The starting design is a 66-residue minibinder that lays its first helix, its fourth strand and nearby loops against a largely helical patch on a thiol:disulfide interchange protein from Gammaproteobacteria. Every structure and binding effect here is computed, not measured.

Target: MKNTLSWMLLTLILLGFGQLSMAGATEDRFREGSQYQRIDPPAPLTDQTDKVEVVEMFFYACPHCYQLEPRMTRWLAEKPYVNFQRMPAIIGPSWADQARAFYMIRALGDFDRMHAALFKAIHEDGKQIYNEYSVVEFFASQGVDRKKALDLYLSPEIAASVNQARIKTVKYGLRGVPAVIVNGKYKTAPFFVHNQDEMIEVVDSLVEKERHKMSTANVQEK

Starting design: DDEKVFLMKYNIDNEKEYLALFRLLRSLRNGEFYFGGIYYEGYYDILDHKFDGDDIYVKVTLKKRR

A model of the two together, with the target as the first chain:
């Protein structure tokens, strides 16, 4: 009796300490104004889903954007609760044709291969892809019929997508790339972190915070 | 008088015509349009295109700015 009661009390105390230790160990590893900034007011989401939206703002000629591609791919492999989107940034007018190339790649339906091929053409093969001619010739080099490439390049739908990328570049307050936007509420970029591995950790922390909020809201709504 | 329309044709299999097409596209991007020795400014452009075989027909519509 006495020893059994003592063991039961020790078990309760250990469970209580375990729960208190877990609750007391929970802290924000990253801070607003340090490793990320708030976007206020929040930018509209691109989709209405039950997933956390992650937008990567990038530029094909940016070496840091190229380096981020495999890191982002590895991080996303285990994130079914993330709605991941890439969007080309247009910080200056000379960026517009690479943004147009992105939307042409997306329209052609062979995205992963052609997206990687354009990065490789610029960073590994030393190709200068920066104007109307060099963009169309890139697609021709990938086996796209020149008439199809011209048709896409001149299409009003792709022009409208490029204009939306300009608007988003301004709305997110971008001064450089890559930049990662979480739920239209938070942004992080290389300036805020020591390296890209830390930038991915910041994004992961923001996604988990937003995921928890969305999961709690869904339970209350039934 | 508020709208000016220009029709041009380029054969994309002819290298000189193909490059001329891209010179036109660049000129329009820069807000610079020369035709028949006339420089058009104070307009904005609308570009339409249509293929017929290896020919691309390009319509440039200039509308006067307010």
């Amino acid at each position: 009796m006495k020893n059994t009661l003592s063991w039961m009390l020790l078990t309760l105390i250990l469970l209580g300490f375990g729960q208190l230790s877990m609750a007391g160990a929970t802290e924000d590893r990253f801070r607003e104004g340090s490793q990320y900034q708030r976007i206020d007011p929040p930018a509209p989401l691109t989709d209405q889903t039950d997933k956390v939206e992650v937008v990567e703002m990038f530029f094909y000629a940016c070496p840091h954007c190229y380096q981020l591609e495999p890191r982002m791919t590895r991080w996303l492999a285990e994130k079914p609760y993330v709605n991941f989107q890439r969007m080309p940034a247009i910080i200056g007018p000379s960026w517009a044709d690479q943004a147009r190339a992105f939307y042409m790649i997306r329209a052609l339906g062979d995205f992963d291969r052609m997206h990687a091929a354009l990065f490789k053409a610029i960073h590994e093969d030393g190709k200068q892809i920066y104007n109307e001619y060099s963009v169309v010739e890139f697609f021709a080099s990938q086996g796209v019929d020149r008439k199809k490439a011209l048709d896409l390049y001149l299409s009003p739908e792709i022009a409208a997508s490029v204009n939306q990328a300009r608007i988003k570049t301004v709305k997110y307050g971008l001064r450089g790339v890559p930049a990662v936007i979480v739920n239209g509420k938070y942004k992080t970029a290389p300036f805020f972190v020591h390296n890209q591995d830390e930038m991915i950790e910041v994004v992961d922390s923001l996604v988990e915070k937003e995921r928890h909020k969305m999961s709690t809201a869904n339970v209350q709504e039934k | 008088d508020d709208e000016k329309v220009f029709l041009m044709k380029y054969n994309i299999d002819n290298e000189k015509e193909y490059l001329a097409l891209f010179r036109l596209l660049r000129s329009l991007r820069n807000g610079e349009f020369y035709f028949g020795g006339i420089y058009y400014e104070g307009y904005y452009d609308i570009l339409d295109h249509k293929f017929d075989g290896d020919d691309i027909y390009v319509k440039v519509t200039l509308k006067k700015r307010r």

The binder's helix runs Y18, L19, L21, F22 and L25 across a surface that includes target Y133, V136, L150 and L154, while binder R26 and R29 pair with target E132. The strand presents L47, H49 and F51 to the target's stretch from K147 to L154. Each round edits the best design so far, called the baseline.

Round 1 tries I12L+L19F+H49Y. Binder I12, in a loop, rests on target K147, L19 lies against target Y133, and H49 hydrogen-bonds to target D151 while touching L154. Upon these edits, the complex is predicted to form less readily, so they are dropped. L12 and F19 keep the same partners, and Y49 even adds a bond to the backbone of target D151. The contacts do not explain the loss.

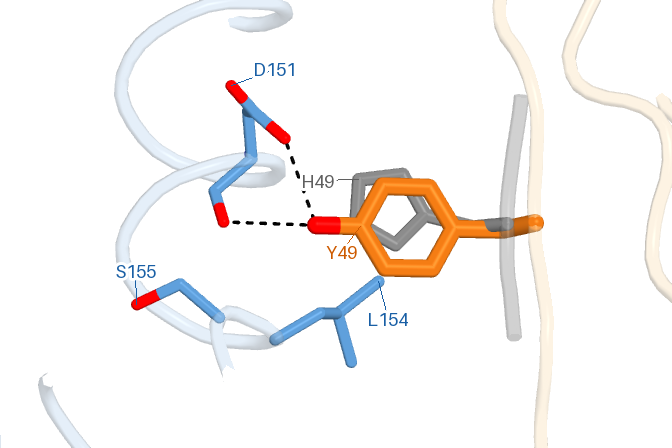
H49Y near target D151, L154 and S155, with the old side chain gray, the new one orange and target residues blue. In every panel, a dashed line is a polar contact in that particular model; only those that persist from model to model count as bonds in the text.

Round 2 tests Y18F. This helix tyrosine lies against target Y133, E137 and R146 and hydrogen-bonds to E137. Calculations indicate that the edit strongly disfavors complex formation, and no reliable pose emerges. Phenylalanine lacks only the hydroxyl, so the bond to the target's carboxylate is probably an important anchor.

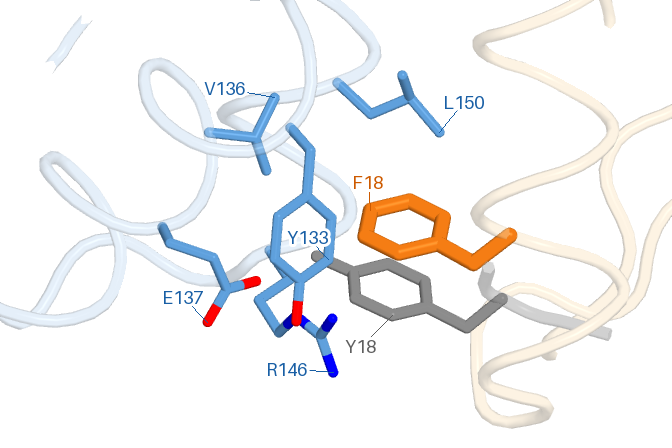
Y18F among target Y133, V136, E137, R146 and L150.

Round 3 makes N14D, at a loop position with no lasting target contact. The edit spares predicted affinity, and the baseline stays. The aspartate finds no steady partner either, which may be why its charge matters little.

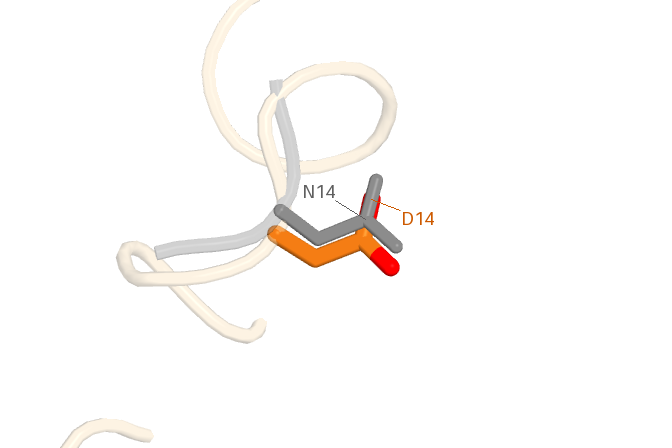
N14D, with no target residue near enough to draw.

Round 4 combines F22V+L25I+H49F. Binder F22 spans target E132, Y133, V136 and L150, L25 meets target E132 and L154, and H49 bonds to target D151. Versus the baseline, the variant is predicted to bind far worse and cannot be placed with confidence. A smaller side chain at 22, beta-branching in the helix and the loss of a polar group at 49 could each contribute.

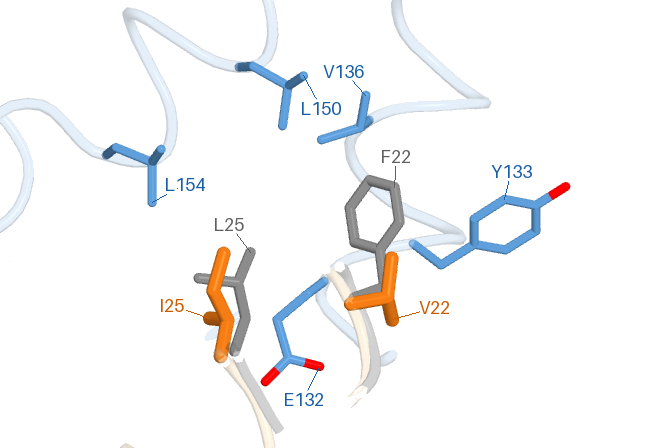
F22V+L25I laid onto the earlier pose, with target E132, Y133, V136, L150 and L154.

Round 5 introduces D45S on the fourth strand, where the aspartate has no steady hold on the target. With this edit, the modelled association seems to improve, and D45S joins the baseline. Serine makes no lasting contact either, and binder R29 loses its salt bridge to target D97. The contacts offer no reason for the gain, though serine may suit a strand better than aspartate.

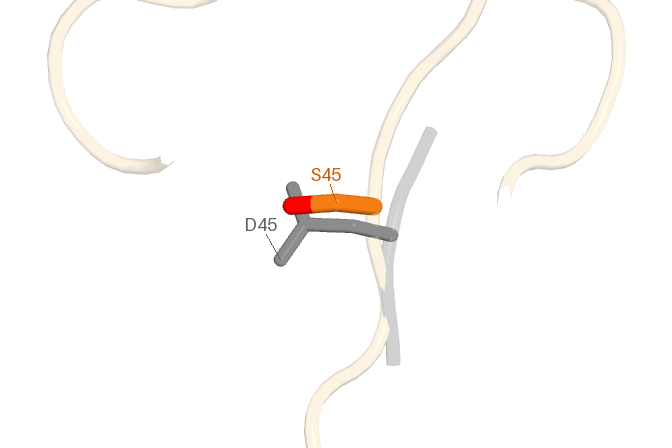
D45S, with no target residue in drawing range.

Round 6 brings L19I+L21H+D54S. The two helix leucines touch target Y133 and L150 respectively, and loop residue D54 forms a salt bridge with target K147. With these edits present, the binder's hold is expected to loosen sharply. I19 and H21 keep the same neighbors, but S54 only grazes target K147 and the pose shifts. The lost charge pair and a polar ring against target L150 are both plausible causes.

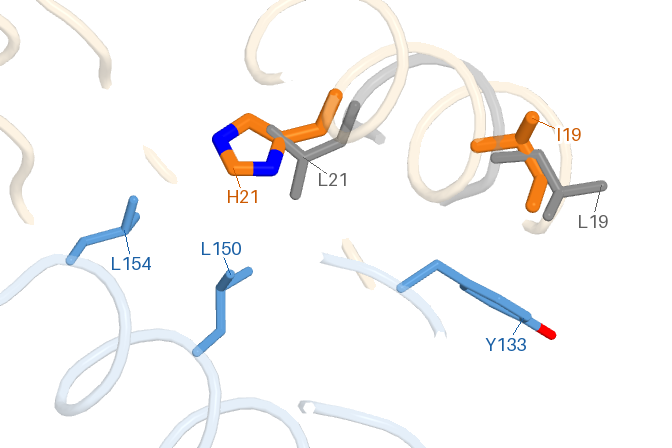
L19I+L21H beside target Y133, L150 and L154.

Round 7 applies F33Y+Y34K+D55N to the second and fifth strands, at positions that do not steadily touch the target. Upon these edits, the complex is predicted to form about as readily, and they are not kept. Binder I12 gains contact with target L150, but the new residues remain off the interface, which probably limits their effect.

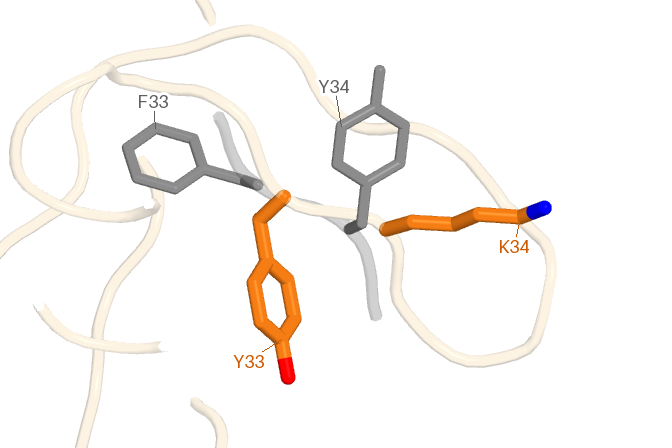
F33Y+Y34K, with no target residue close enough to show.

Round 8 tests L25Y, replacing the helix leucine that sits against target E132 and L154. Calculations indicate that this greatly disfavors complex formation. The tyrosine hydrogen-bonds to target R100 and touches Y153 and L154, and binder R26 and R29 gain salt bridges. However, binder L47, F51 and D54 lose contacts with target L154, D151 and K147 respectively. The larger ring seems to engage one side of the interface at the other's expense.

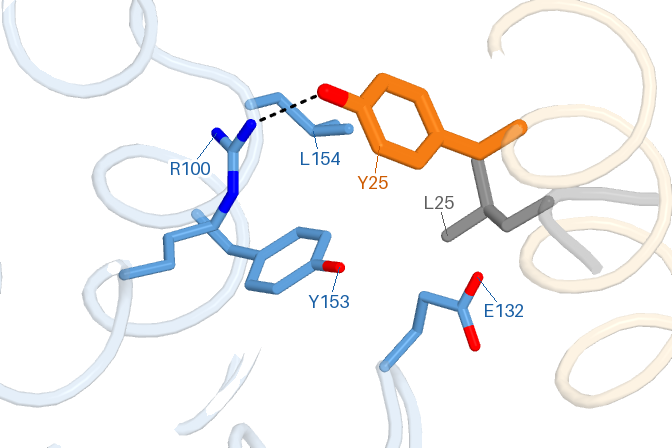
L25Y with target R100, E132, Y153 and L154.

Round 9 makes F51K. This strand phenylalanine covers target K147, L150 and D151. The edit severely compromises predicted affinity, leaving no trustworthy pose. Lysine probably fails to replace the ring's broad surface, and it would bring positive charge near target K147.

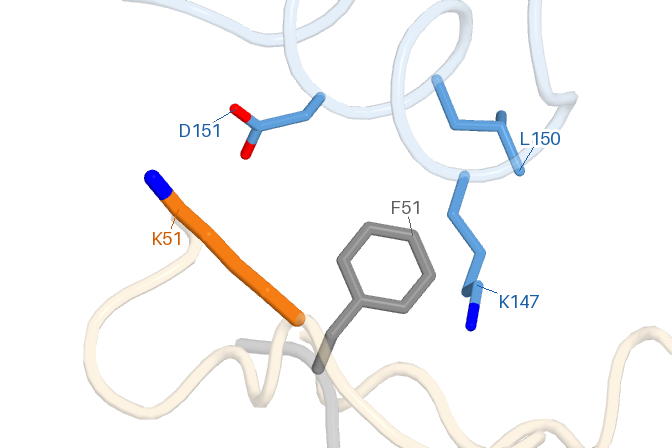
F51K laid onto the earlier pose, with target K147, L150 and D151.

Round 10 tries Y18E+L19R+I56V. Binder Y18 bonds to target E137 and shares target Y133 with L19, while I56, on the fifth strand, just brushes target L154. Versus the baseline, the variant is computed to bind far worse, with no dependable placement. Swapping the ring at 18 for a negative charge beside target E137 is a likely cause, although the edits are not separated.

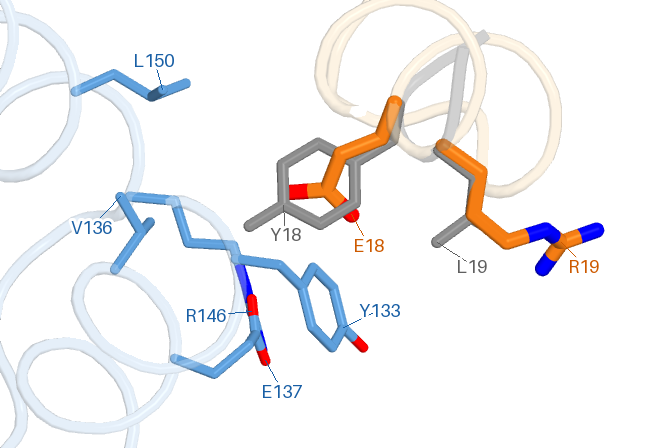
Y18E+L19R laid onto the earlier pose, near target Y133, E137 and R146.

Round 11 introduces L21I, at the helix position resting on target L150. With this edit, the predicted association seems to deteriorate greatly, and the pose becomes uncertain. Size and hydrophobicity barely change, so shape is the likely issue: isoleucine branches nearer the backbone, which may disturb the packing or the helix.

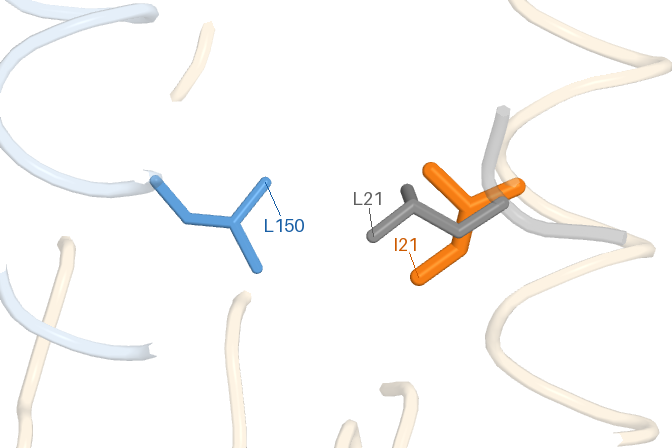
L21I laid onto the earlier pose, beside target L150.

Round 12 tests K50G, at a fourth-strand lysine with no steady target partner. Provided this edit is present, the binder's hold is expected to loosen drastically. No reliable pose is found, and direct contacts cannot explain why. Flexible glycine may destabilize the strand that positions binder H49 and F51.

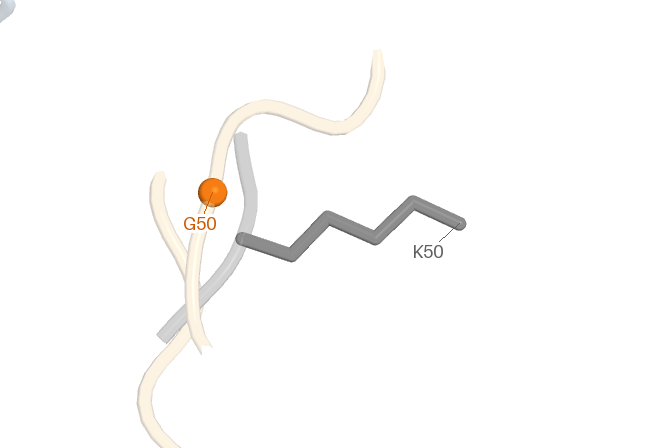
K50G laid onto the earlier pose, with no target residue near enough to draw.

Round 13 combines R26Q+R29F+F51Y. In the baseline, R26 only skims target E132, R29 forms a salt bridge with it, and F51 covers target K147, L150 and D151. Upon these edits, the complex is predicted to form far less readily. Q26 touches target E132, and F29 lies against target R100, E132 and Y153. Y51 bonds to target D151 and the K147 backbone but leaves L150. The new contacts may not repay the lost salt bridge and packing, though no single edit can be blamed.

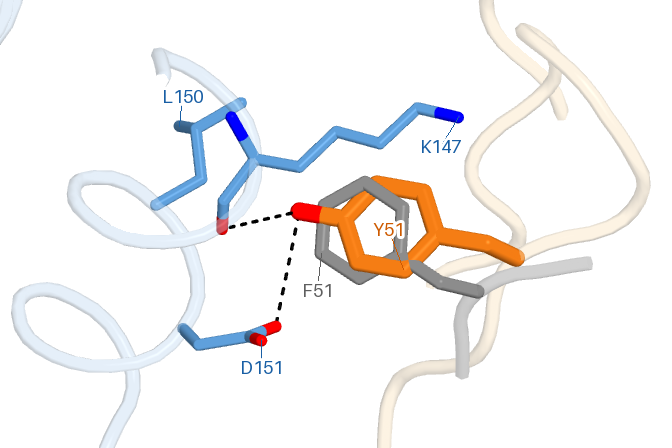
F51Y with target K147, L150 and D151.

Round 14 makes Y18Q+L47S+H49V. Binder Y18 engages target Y133, E137 and R146, L47 and H49 both touch target L154, and H49 bonds to target D151. Calculations indicate that the set strongly disfavors complex formation, and they settle on no convincing pose. Trimming helix and strand together probably removes too much packing and hydrogen bonding.

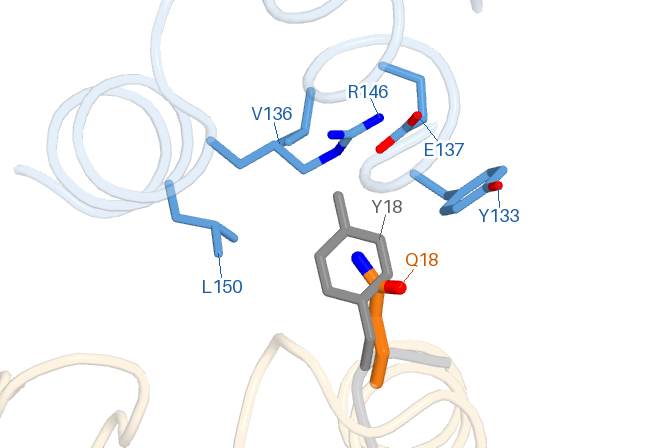
Y18Q laid onto the earlier pose, near target Y133, E137 and R146.

Round 15 applies D13E+G42N+Y57I to two loop positions and one on the fifth strand, none in lasting contact with the target. The edits boost predicted affinity and all enter the baseline. The new residues also stay off the interface, while the backbone of binder G53 gains a hydrogen bond to target K147 and binder F51 loses contact with target L150. The benefit is presumably indirect, perhaps through the binder's fold, and cannot be assigned to one edit.

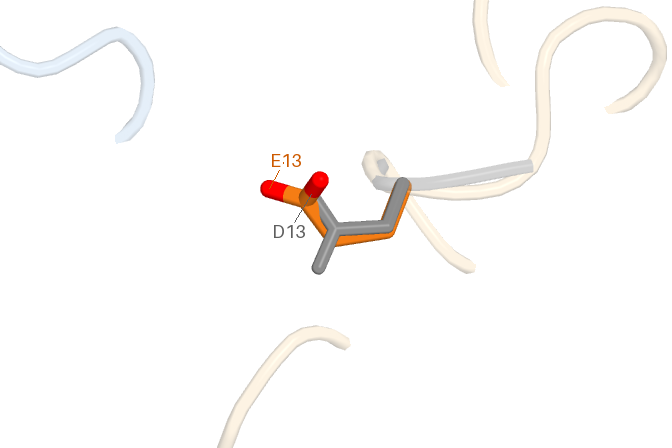
D13E, with no target residue in drawing range.

Round 16 tests F33Y alone, on the second strand, where the phenylalanine has no steady target contact. Versus the baseline, it is predicted to bind worse and is dropped. The tyrosine gains no lasting partner. Binder H49 adds packing against target D151, but Y18 loses a hydrogen bond to target R146 and L47 parts from target L154, suggesting an indirect disturbance. The neutral result of round 7 came with other edits and a different baseline.

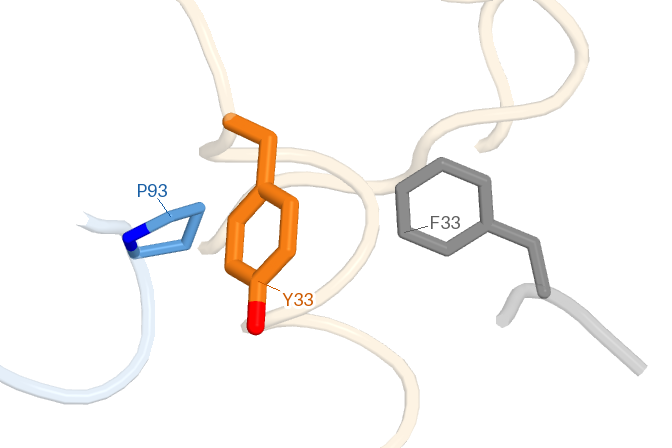
F33Y near target P93, with the old binder laid onto the new pose.

The best design comes from round 15. It carries D13E+G42N+D45S+Y57I, has a confidently modelled interface, and is predicted to bind far better than the start.

Final design: DDEKVFLMKYNIENEKEYLALFRLLRSLRNGEFYFGGIYYENYYSILDHKFDGDDIIVKVTLKKRR

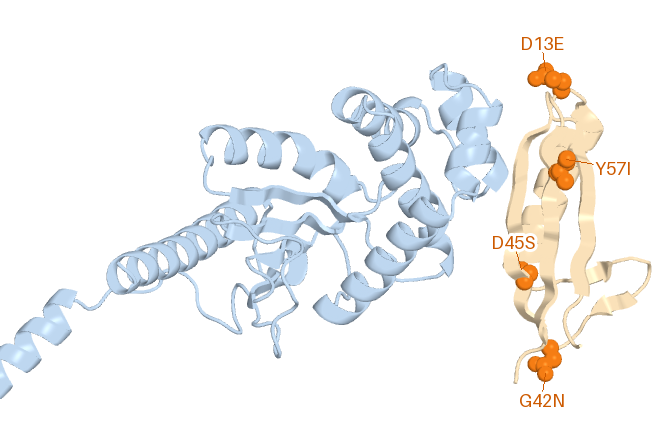
The final complex, with the target pale blue, the binder pale orange and side chains that differ from the start as orange spheres.

Against this target, the predictions favor a closely fitted hydrophobic center with polar anchors around it. On the binder's helix, that means tyrosine at 18, bonding to target E137 and R146, and leucines at 21 and 25 against target L150 and L154. On the strand, it means phenylalanine at 51 over target K147 and D151. Single edits support each of these choices. Binder L19 and F22 on target Y133, L47 on target L154, H49 bonding to target D151, and the charges of R29 and D54 opposite target E132 and K147 also look worth keeping, although they are tested only in combinations.

The predicted gains all come from positions without steady target contact, though not every such edit helps. The calculations therefore favor preserving the contact face and refining the scaffold around it, while avoiding loss of the hydroxyl at 18, beta-branching at 21, a bulky ring at 25, glycine at 50 and a positive charge at 51.